Client: Which surface of the target does my nanobody cover? The target is mitochondrial Required for respiratory growth protein 7 from Nectriaceae, possibly just one domain of it.

Target sequence: MSILFRGTQRASRRFRLPSKWGSTSIGVRHISKKKGQLPKPLELIYPESPNKGHSDLATFLDYVERTSLDKRTTVYRGTHYEYTVADTLSQYGFSLKRVGGASDRGMDLLGTWKLPSTSKTIKVILQCKAGLRSVGPMYVRELKGALAAAPPGWRGVDTLGLLVAEKPATKGVQRDMNSAEVALGYVSCSKEGELVQLLWNYKAQEMGLEGISVGVRHGVEGQEKKLVLMKRGKILPLLEKVTPEEQETSRIPVDG

Starting nanobody: QVQLQESGGGLVQPGGSLRLSCAASGDFDSINYVGWYRQAPGHQRELVAVKLRGSVTSYTESVKGRFTISRDNARKMVYLQMNSLKPEDTAVYYCNAFSWSDSGGTLRPDNYWGQGTQVTVSS

Here is the predicted structure of the unmutated complex.
């Protein structure tokens, strides 16, 4: 269930506004894009996390164990899903921090999307909807509101709003996103951490996604699909975490 | 329903390695993620590592770079490779499996635990 959406138009050229540079480590206009990371920390100020006890899936699960948080609650399901989404998308060049909590603000994750084949860094805000039901078009309006109300530094022309849910986007959602005058997209990510769908509108295309498309690579078992990003027919490599086991240690003598 | 049984614990010197195994019986294919927890004497049980059915893994900070979780679906096994062991790693290690089941359109958590295997790191 992958759909390739992209405009055929050439993306308009982005201006990088001059910034105050006073150090030898920074002095050329393309430096901020070489690391594949956020620009200087002062350009992206993250809202304070509502719970300092966790910051990723592992620390969240440890927090759950320490506090005996009930796994049947919507708090558990929502937080688990948000961290699952963040980790899943990190393989595709996203770098996300959870900022949700007691949120009726419509922002669960904030961060950047950087592709290895581009020099551009896209700021992203994500609204995550855990659960089995399809997300309706009203959530497109809610996401637009979240973009408009985003913290300073997150409302620029290079900020993309993403609606995230387990089910693929309905036709109504796709239509409303395509008609929006702001950069929007949709992520379908399972509760198991499998990316099922990634879509974006024309405004998002103009941000630095020109020539980028989404393809599908079938897995060994025939049911395991994997979305991949492509540029001009070539698959962009996924960013996978390195396992520490094979670094320096010789083989274990004990049979397992 | 899934049953879990750990093995591979034991006594090891600091700097040594162990590989823990967790054999699953029952419907392992329904499991969304697997994990290892540990509990040292006088401490609360803590998460060590988690692996989702996809490619997501996450580790507690104290074991990053030393421990590796893996899952073999064909053999219904979960492993924890532990390298560069320290006395602070001494604990009972528990295999954990977790699934979301669909009950009337509402996701319901099902959580499974093994009985644990002792790891002792002592000079």
């Amino acid at each position: 269930m992958s759909i390739l959406f992209r405009g055929t138009q050439r993306a308009s050229r982005r201006f990088r506004l001059p910034s105050k540079w006073g150090s030898t480590s920074i002095g050329v206009r393309h430096i901020s894009k070489k690391k594949g990371q956020l620009p200087k920390p002062l350009e992206l100020i993250y809202p304070e996390s509502p719970n300092k006890g966790h910051s990723d899936l592992a620390t969240f699960l440890d927090y759950v164990e320490r506090t005996s948080l009930d796994k049947r609650t919507t708090v558990y399901r929502g937080t688990h899903y948000e961290y699952t989404v963040a980790d899943t998308l990190s393989q595709y060049g996203f770098s996300l921090k959870r900022v949700g909590g007691a949120s009726d603000r419509g922002m669960d994750l904030l961060g950047t999307w950087k592709l290895p084949s581009t020099s551009k860094t896209i700021k992203v805000i994500l609204q995550c909807k855990a659960g089995l039901r399809s997300v309706g078009p009203m959530y497109v309006r809610e996401l637009k509101g979240a973009l408009a109300a985003a913290p300073p530094g997150w409302r620029g022309v290079d900020t993309l709003g993403l609606l995230v849910a387990e089910k693929p986007a309905t036709k109504g959602v796709q239509r409303d996103m395509n008609s929006a005058e702001v950069a929007l997209g949709y992520v379908s990510c399972s509760k198991e951490g499998e990316l099922v769908q990634l879509l974006w509108n024309y405004k998002a295309q103009e941000m630095g996604l020109e020539g980028i498309s989404v393809g599908v690579r079938h897995g060994v078992e025939g049911q395991e699909k994997k979305l991949v990003l492509m540029k001009r027919g070539k698959i962009l490599p996924l960013l996978e975490k390195v396992t520490p086991e094979e670094q320096e240690t010789s083989r274990i003598p004990v049979d397992g | 329903q899934v049953q879990l049984q750990e093995s591979g614990g034991g006594l090891v010197q600091p700097g040594g390695s162990l590989r823990l195994s967790c054999a699953a019986s029952g419907d392992f294919d329904s499991i969304n993620y697997v994990g290892w927890y540990r509990q040292a004497p006088g401490h609360q049980r803590e998460l060590v590592a988690v692996k989702l059915r996809g490619s997501v893994t996450s580790y507690t900070e104290s074991v990053k770079g030393r421990f590796t979780i893996s899952r073999d679906n064909a053999r219904k096994m979960v492993y924890l490779q532990m390298n560069s062991l320290k006395p602070e790693d001494t604990a009972v290690y528990y295999c954990n499996a977790f699934s979301w089941s669909d009950s009337g359109g509402t996701l319901r958590p099902d959580n499974y635990w093994g009985q644990g295997t002792q790891v002792t790191v002592s000079s």

Consultant: It covers a largely helical face, from target L57, A58 and L61 to Y76, R77, H80 and T84, along with loops bearing K71, R72, K191 and E192. Numbering is sequential along each chain, with no antibody scheme. All structures and binding effects here are computed, not measured, and may be mistaken.

Client: Take each variant against the incumbent, the best design so far. Is nanobody L107T expected to keep, gain or lose binding?

Consultant: Likely to gain binding. In CDR3, leucine packs against target R77, L132 and K191, whereas threonine hydrogen-bonds to R77. Binder L52 and W100 also pick up target H80. A small hydroxyl side chain probably suits this charged patch. L107T joins the incumbent.

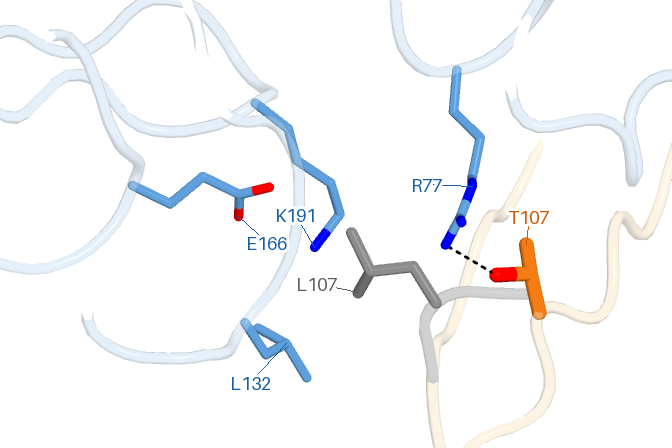
L107T with target R77, L132, E166 and K191, the old side chain gray, the new orange and target residues blue. Each close-up shows one of several predicted models, with close polar atoms joined by dashes; some don't hold up in repeat predictions, and the text doesn't count them.

Client: Would N111D be a gain or a loss?

Consultant: A large predicted loss. This CDR3 asparagine only grazes target K71, yet aspartate leaves no reliable pose. An acid near lysine might seem favorable, and the contacts don't explain the result.

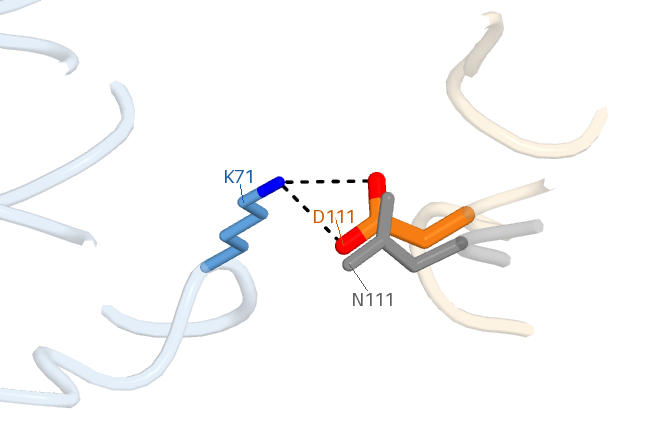
N111D beside target K71.

Client: What's the likely effect of L52K, F98E and W100F?

Consultant: Likely a steep loss, with no dependable pose. In CDR2, L52 rests against target L57, H80, T84 and E192. In CDR3, F98 meets target K71, and W100 spans Y76, R77, H80 and K191. Adding charges and shrinking a ring may disrupt that packing, but the effects can't be separated.

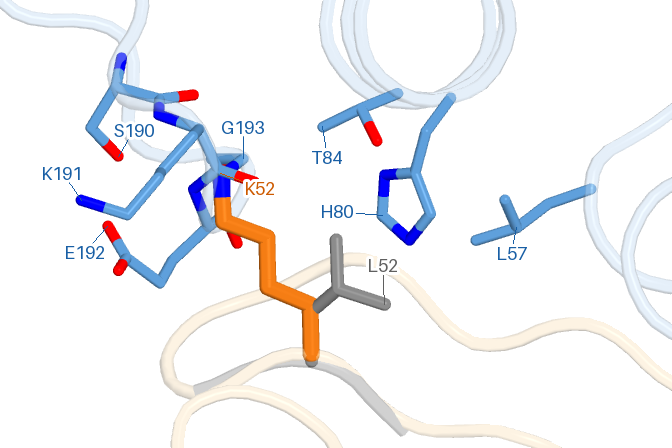
L52K laid onto the earlier pose, with target L57, H80, T84 and E192.

Client: Should Y33F, S58M and F98T together keep, gain or lose binding?

Consultant: They are likely to lose a great deal, and the placement becomes uncertain. CDR1 loses the Y33 hydroxyl that bonds to target Y76, CDR2 loses the S58 hydroxyl that bonds to the target's A58 backbone, and the ring against target K71 goes too. Any could matter.

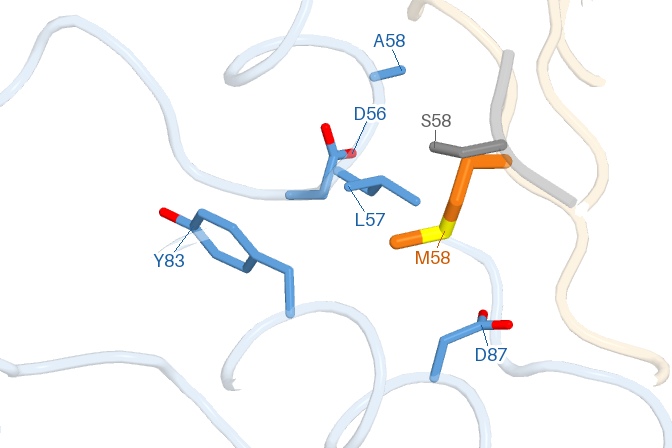
S58M near target D56, L57 and A58.

Client: Gain or loss for L52I, G54K and F98L?

Consultant: A large modelled loss, without a convincing pose. Binder G54 makes a backbone hydrogen bond with target E192, possibly in a conformation that favors glycine. The other edits stay hydrophobic but reshape the packing at target H80 and K71. None is isolated.

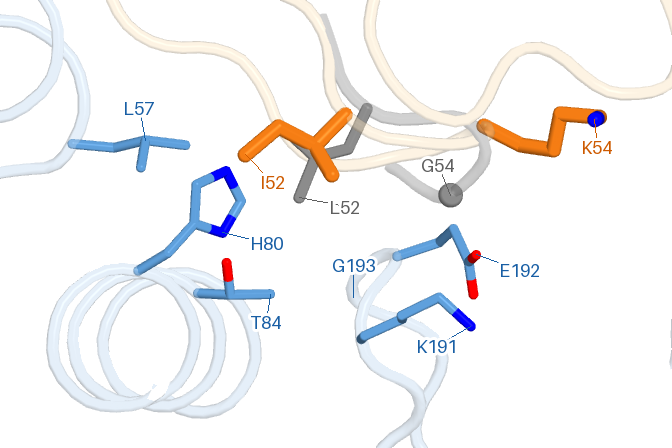
L52I and G54K laid onto the earlier pose, with target L57, H80, T84 and E192.

Client: What would L52G, G54R and S55L do?

Consultant: Likely weaken binding sharply, as no trustworthy pose emerges. Together they remove the leucine's packing, replace the glycine bonded to target E192 and delete the serine hydroxyl bonded to target Q91. The cause could lie anywhere in this CDR2 stretch.

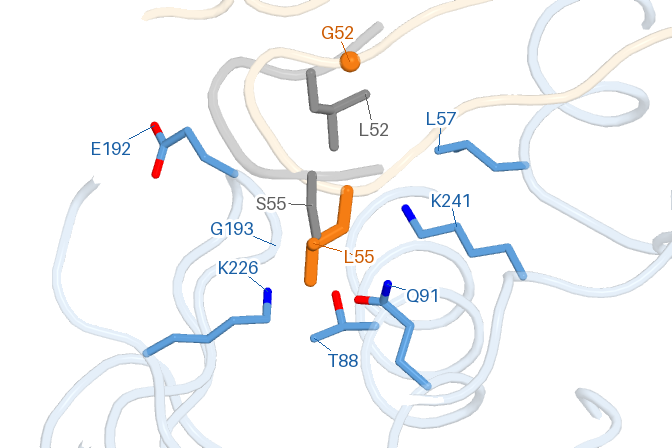
S55L and L52G with target L57, Q91, E192 and G193.

Client: Is R53K expected to keep, gain or lose binding?

Consultant: Likely to keep it. Lysine lies against target E192 as arginine does, so either long, basic side chain seems acceptable. Binder Y33 loses contact with target L61, and binder L52 with H80, at no clear cost. The incumbent retains R53.

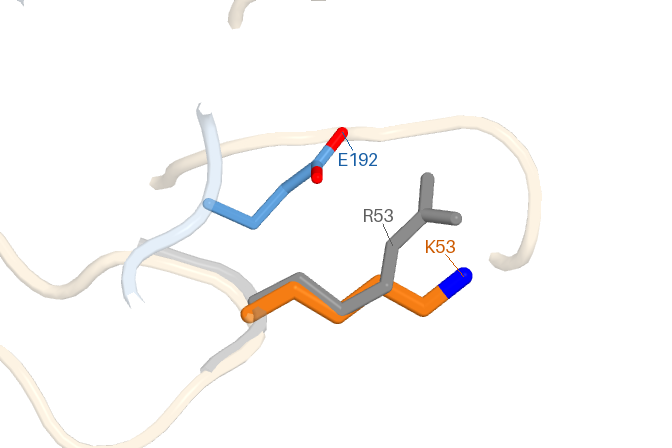
R53K beside target E192.

Client: Would Y33E, T106D and P109V be a gain or a loss?

Consultant: A predicted gain. Y33 packs against target L61 and H80 and bonds to Y76; glutamate instead hydrogen-bonds to H80, while binder F98 gains contact with Y76. In CDR3, valine keeps proline's packing on target K71 and R72, and position 106 makes no lasting contact either way. An acid plausibly suits the histidine, but no edit earns the credit alone. All three enter the incumbent.

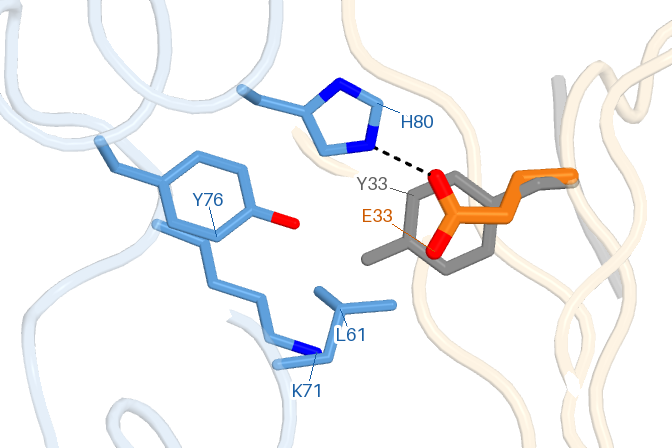
Y33E with target L61, K71, Y76 and H80.

Client: What's the likely effect of E33H, L52F and S58Y?

Consultant: Likely a major loss, with no settled pose. The glutamate bonded to target H80 goes, and aromatic rings replace two smaller side chains beside target L57. Crowding is one possible explanation.

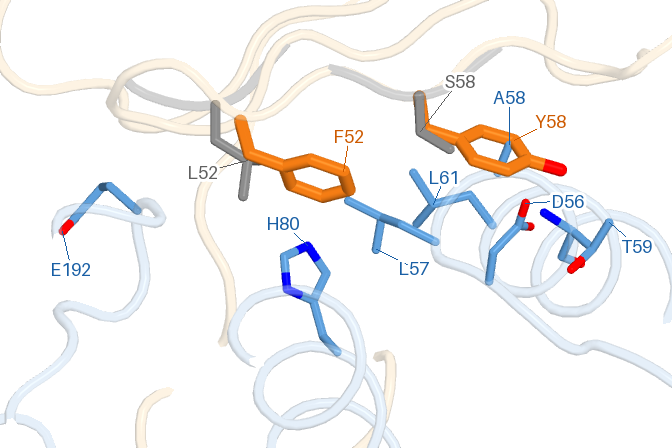
L52F and S58Y laid onto the earlier pose, with target L57, A58, H80 and E192.

Client: Does L52R alone keep, gain or lose binding?

Consultant: It is likely to lose heavily, and the nanobody adopts a different pose. Leucine's contacts with target L57, H80, T84 and E192 vanish. Arginine instead forms a salt bridge with target D104 and bonds to the backbone of A149 and A150, close to the like-charged R155. The original site appears to prefer leucine's compact, nonpolar shape.

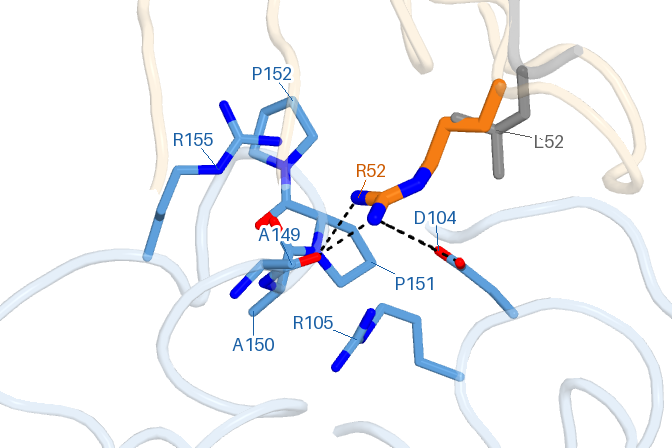
L52R with the old binder laid onto the new pose, near target D104, A149, A150 and R155.

Client: Is S58F a gain or a loss?

Consultant: A predicted loss. Phenylalanine keeps contact with target L57 and A58 and reaches D56 and D87, but forfeits the hydrogen bond to the A58 backbone. Binder L52 also loses target L57. A ring among acids seems a poor trade for that bond.

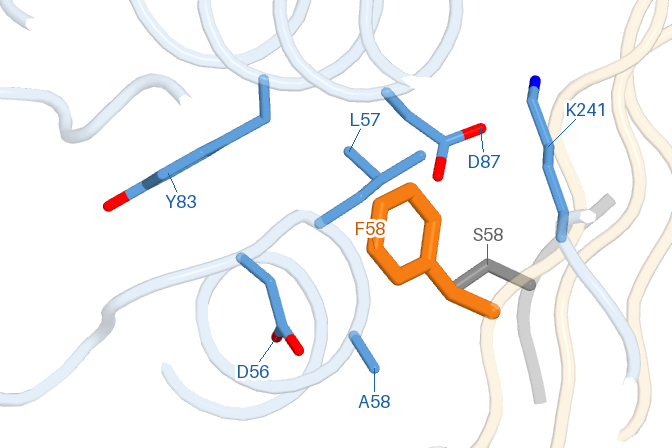
S58F with target D56, L57, A58 and D87.

Client: What should I expect from V56A, S58L and F98M?

Consultant: Likely a severe loss, with no credible placement. The edits trim the CDR2 valine lying against target D87, remove the serine hydroxyl, and replace the ring touching target K71 and Y76. Their shares are unknown.

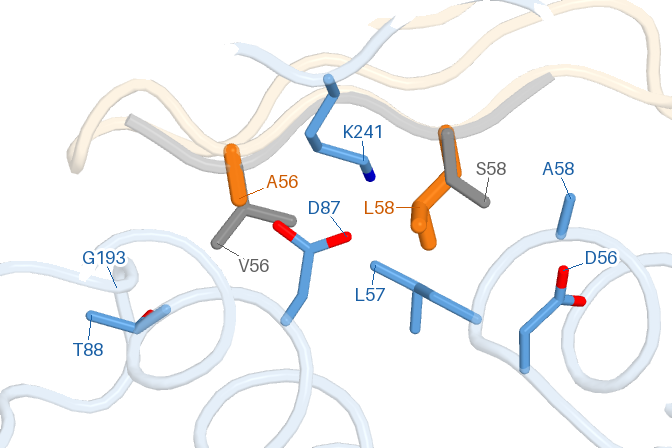
S58L and V56A laid onto the earlier pose, with target L57, A58 and D87.

Client: Is S55W expected to keep, gain or lose binding?

Consultant: Likely to keep it. Serine bonds to target Q91 and, backbone to backbone, to G193. Tryptophan drops the G193 bond but reaches Q91 through a backbone hydrogen bond. There seems to be room for bulk, without reward, so S55 stays.

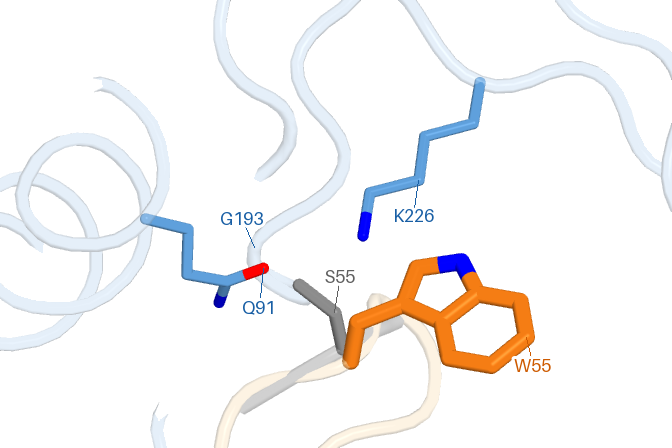
S55W with target Q91, G193 and K226.

Client: Would R53D be a gain or a loss?

Consultant: A large computed loss. The pose changes, and aspartate finds no stable partner. Since arginine and lysine both sit against target E192, a short, like-charged side chain is probably repelled there.

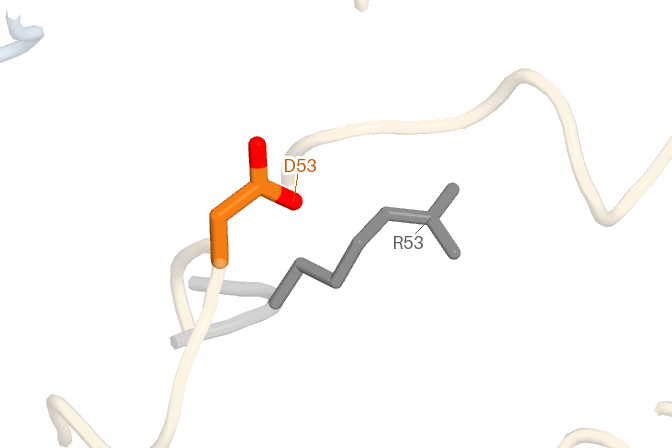
R53D with the old binder laid onto the new pose and no target residue near enough to draw.

Client: What's the likely effect of S58N, F98Y and V109P?

Consultant: Likely a large loss, with the pose unresolved. Asparagine is polar but may not reproduce serine's bond to target A58, tyrosine adds a hydroxyl near target K71 and Y76, and proline returns beside K71 and R72. The contacts don't explain why such modest changes cost so much.

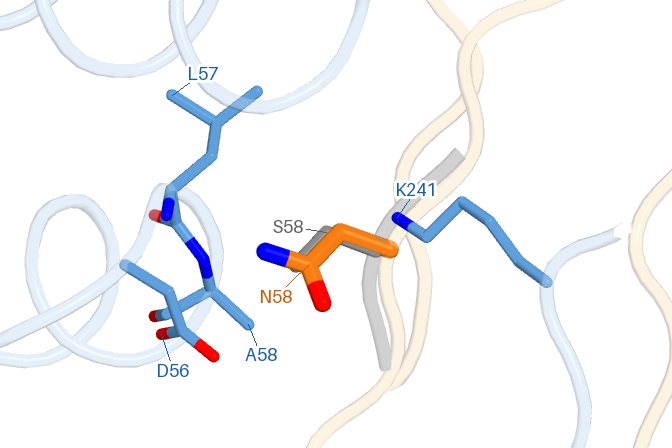
S58N laid onto the earlier pose, with target D56, L57, A58 and K241.

Client: Do L52V, T57L and N111I keep, gain or lose binding?

Consultant: They are likely to lose substantially, leaving no reliable pose. Valine may fall short of leucine's reach across target L57, H80 and T84. Binder T57 merely brushes target D87 and K241, and N111 brushes K71, but light contact doesn't clear those edits.

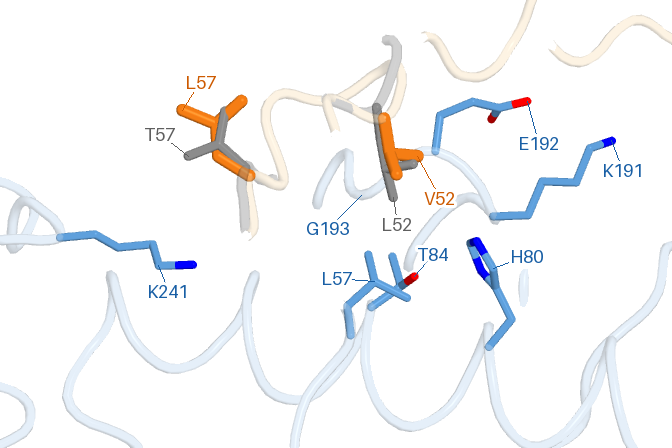
L52V and T57L laid onto the earlier pose, with target L57, H80, T84 and K241.

Client: Which design comes out best overall?

Consultant: The one carrying Y33E, T106D, L107T and P109V. It is predicted to bind far better than the start, with a confidently modelled interface.

Final nanobody: QVQLQESGGGLVQPGGSLRLSCAASGDFDSINEVGWYRQAPGHQRELVAVKLRGSVTSYTESVKGRFTISRDNARKMVYLQMNSLKPEDTAVYYCNAFSWSDSGGDTRVDNYWGQGTQVTVSS

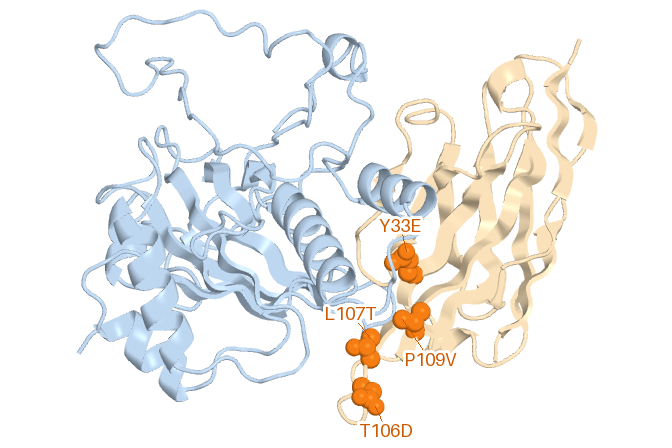
The final complex, target pale blue and binder pale orange, with side chains that differ from the start as orange spheres.

Client: What does this target want from a binder?

Consultant: In CDR2, the predictions favor leucine at 52 against target L57, H80 and T84, a long basic residue at 53 beside E192, and serine at 58 bonding to the A58 backbone. Position 55 tolerates tryptophan.

In CDR3, they favor threonine at 107 bonding to target R77, which also forms a salt bridge with binder D102. Glutamate at 33 and valine at 109 are supported only jointly with aspartate at 106. Binder G54, F98 and W100 look worth keeping, though none is changed alone. The framework contributes too, with binder L47 on target A58, L61 and D62, and binder R45 paired with target E65.

The predictions argue against arginine at 52, aspartate at 53 or 111, and phenylalanine at 58. Every variant replacing binder L52, S58 or F98 fares worse, though most carry other edits too.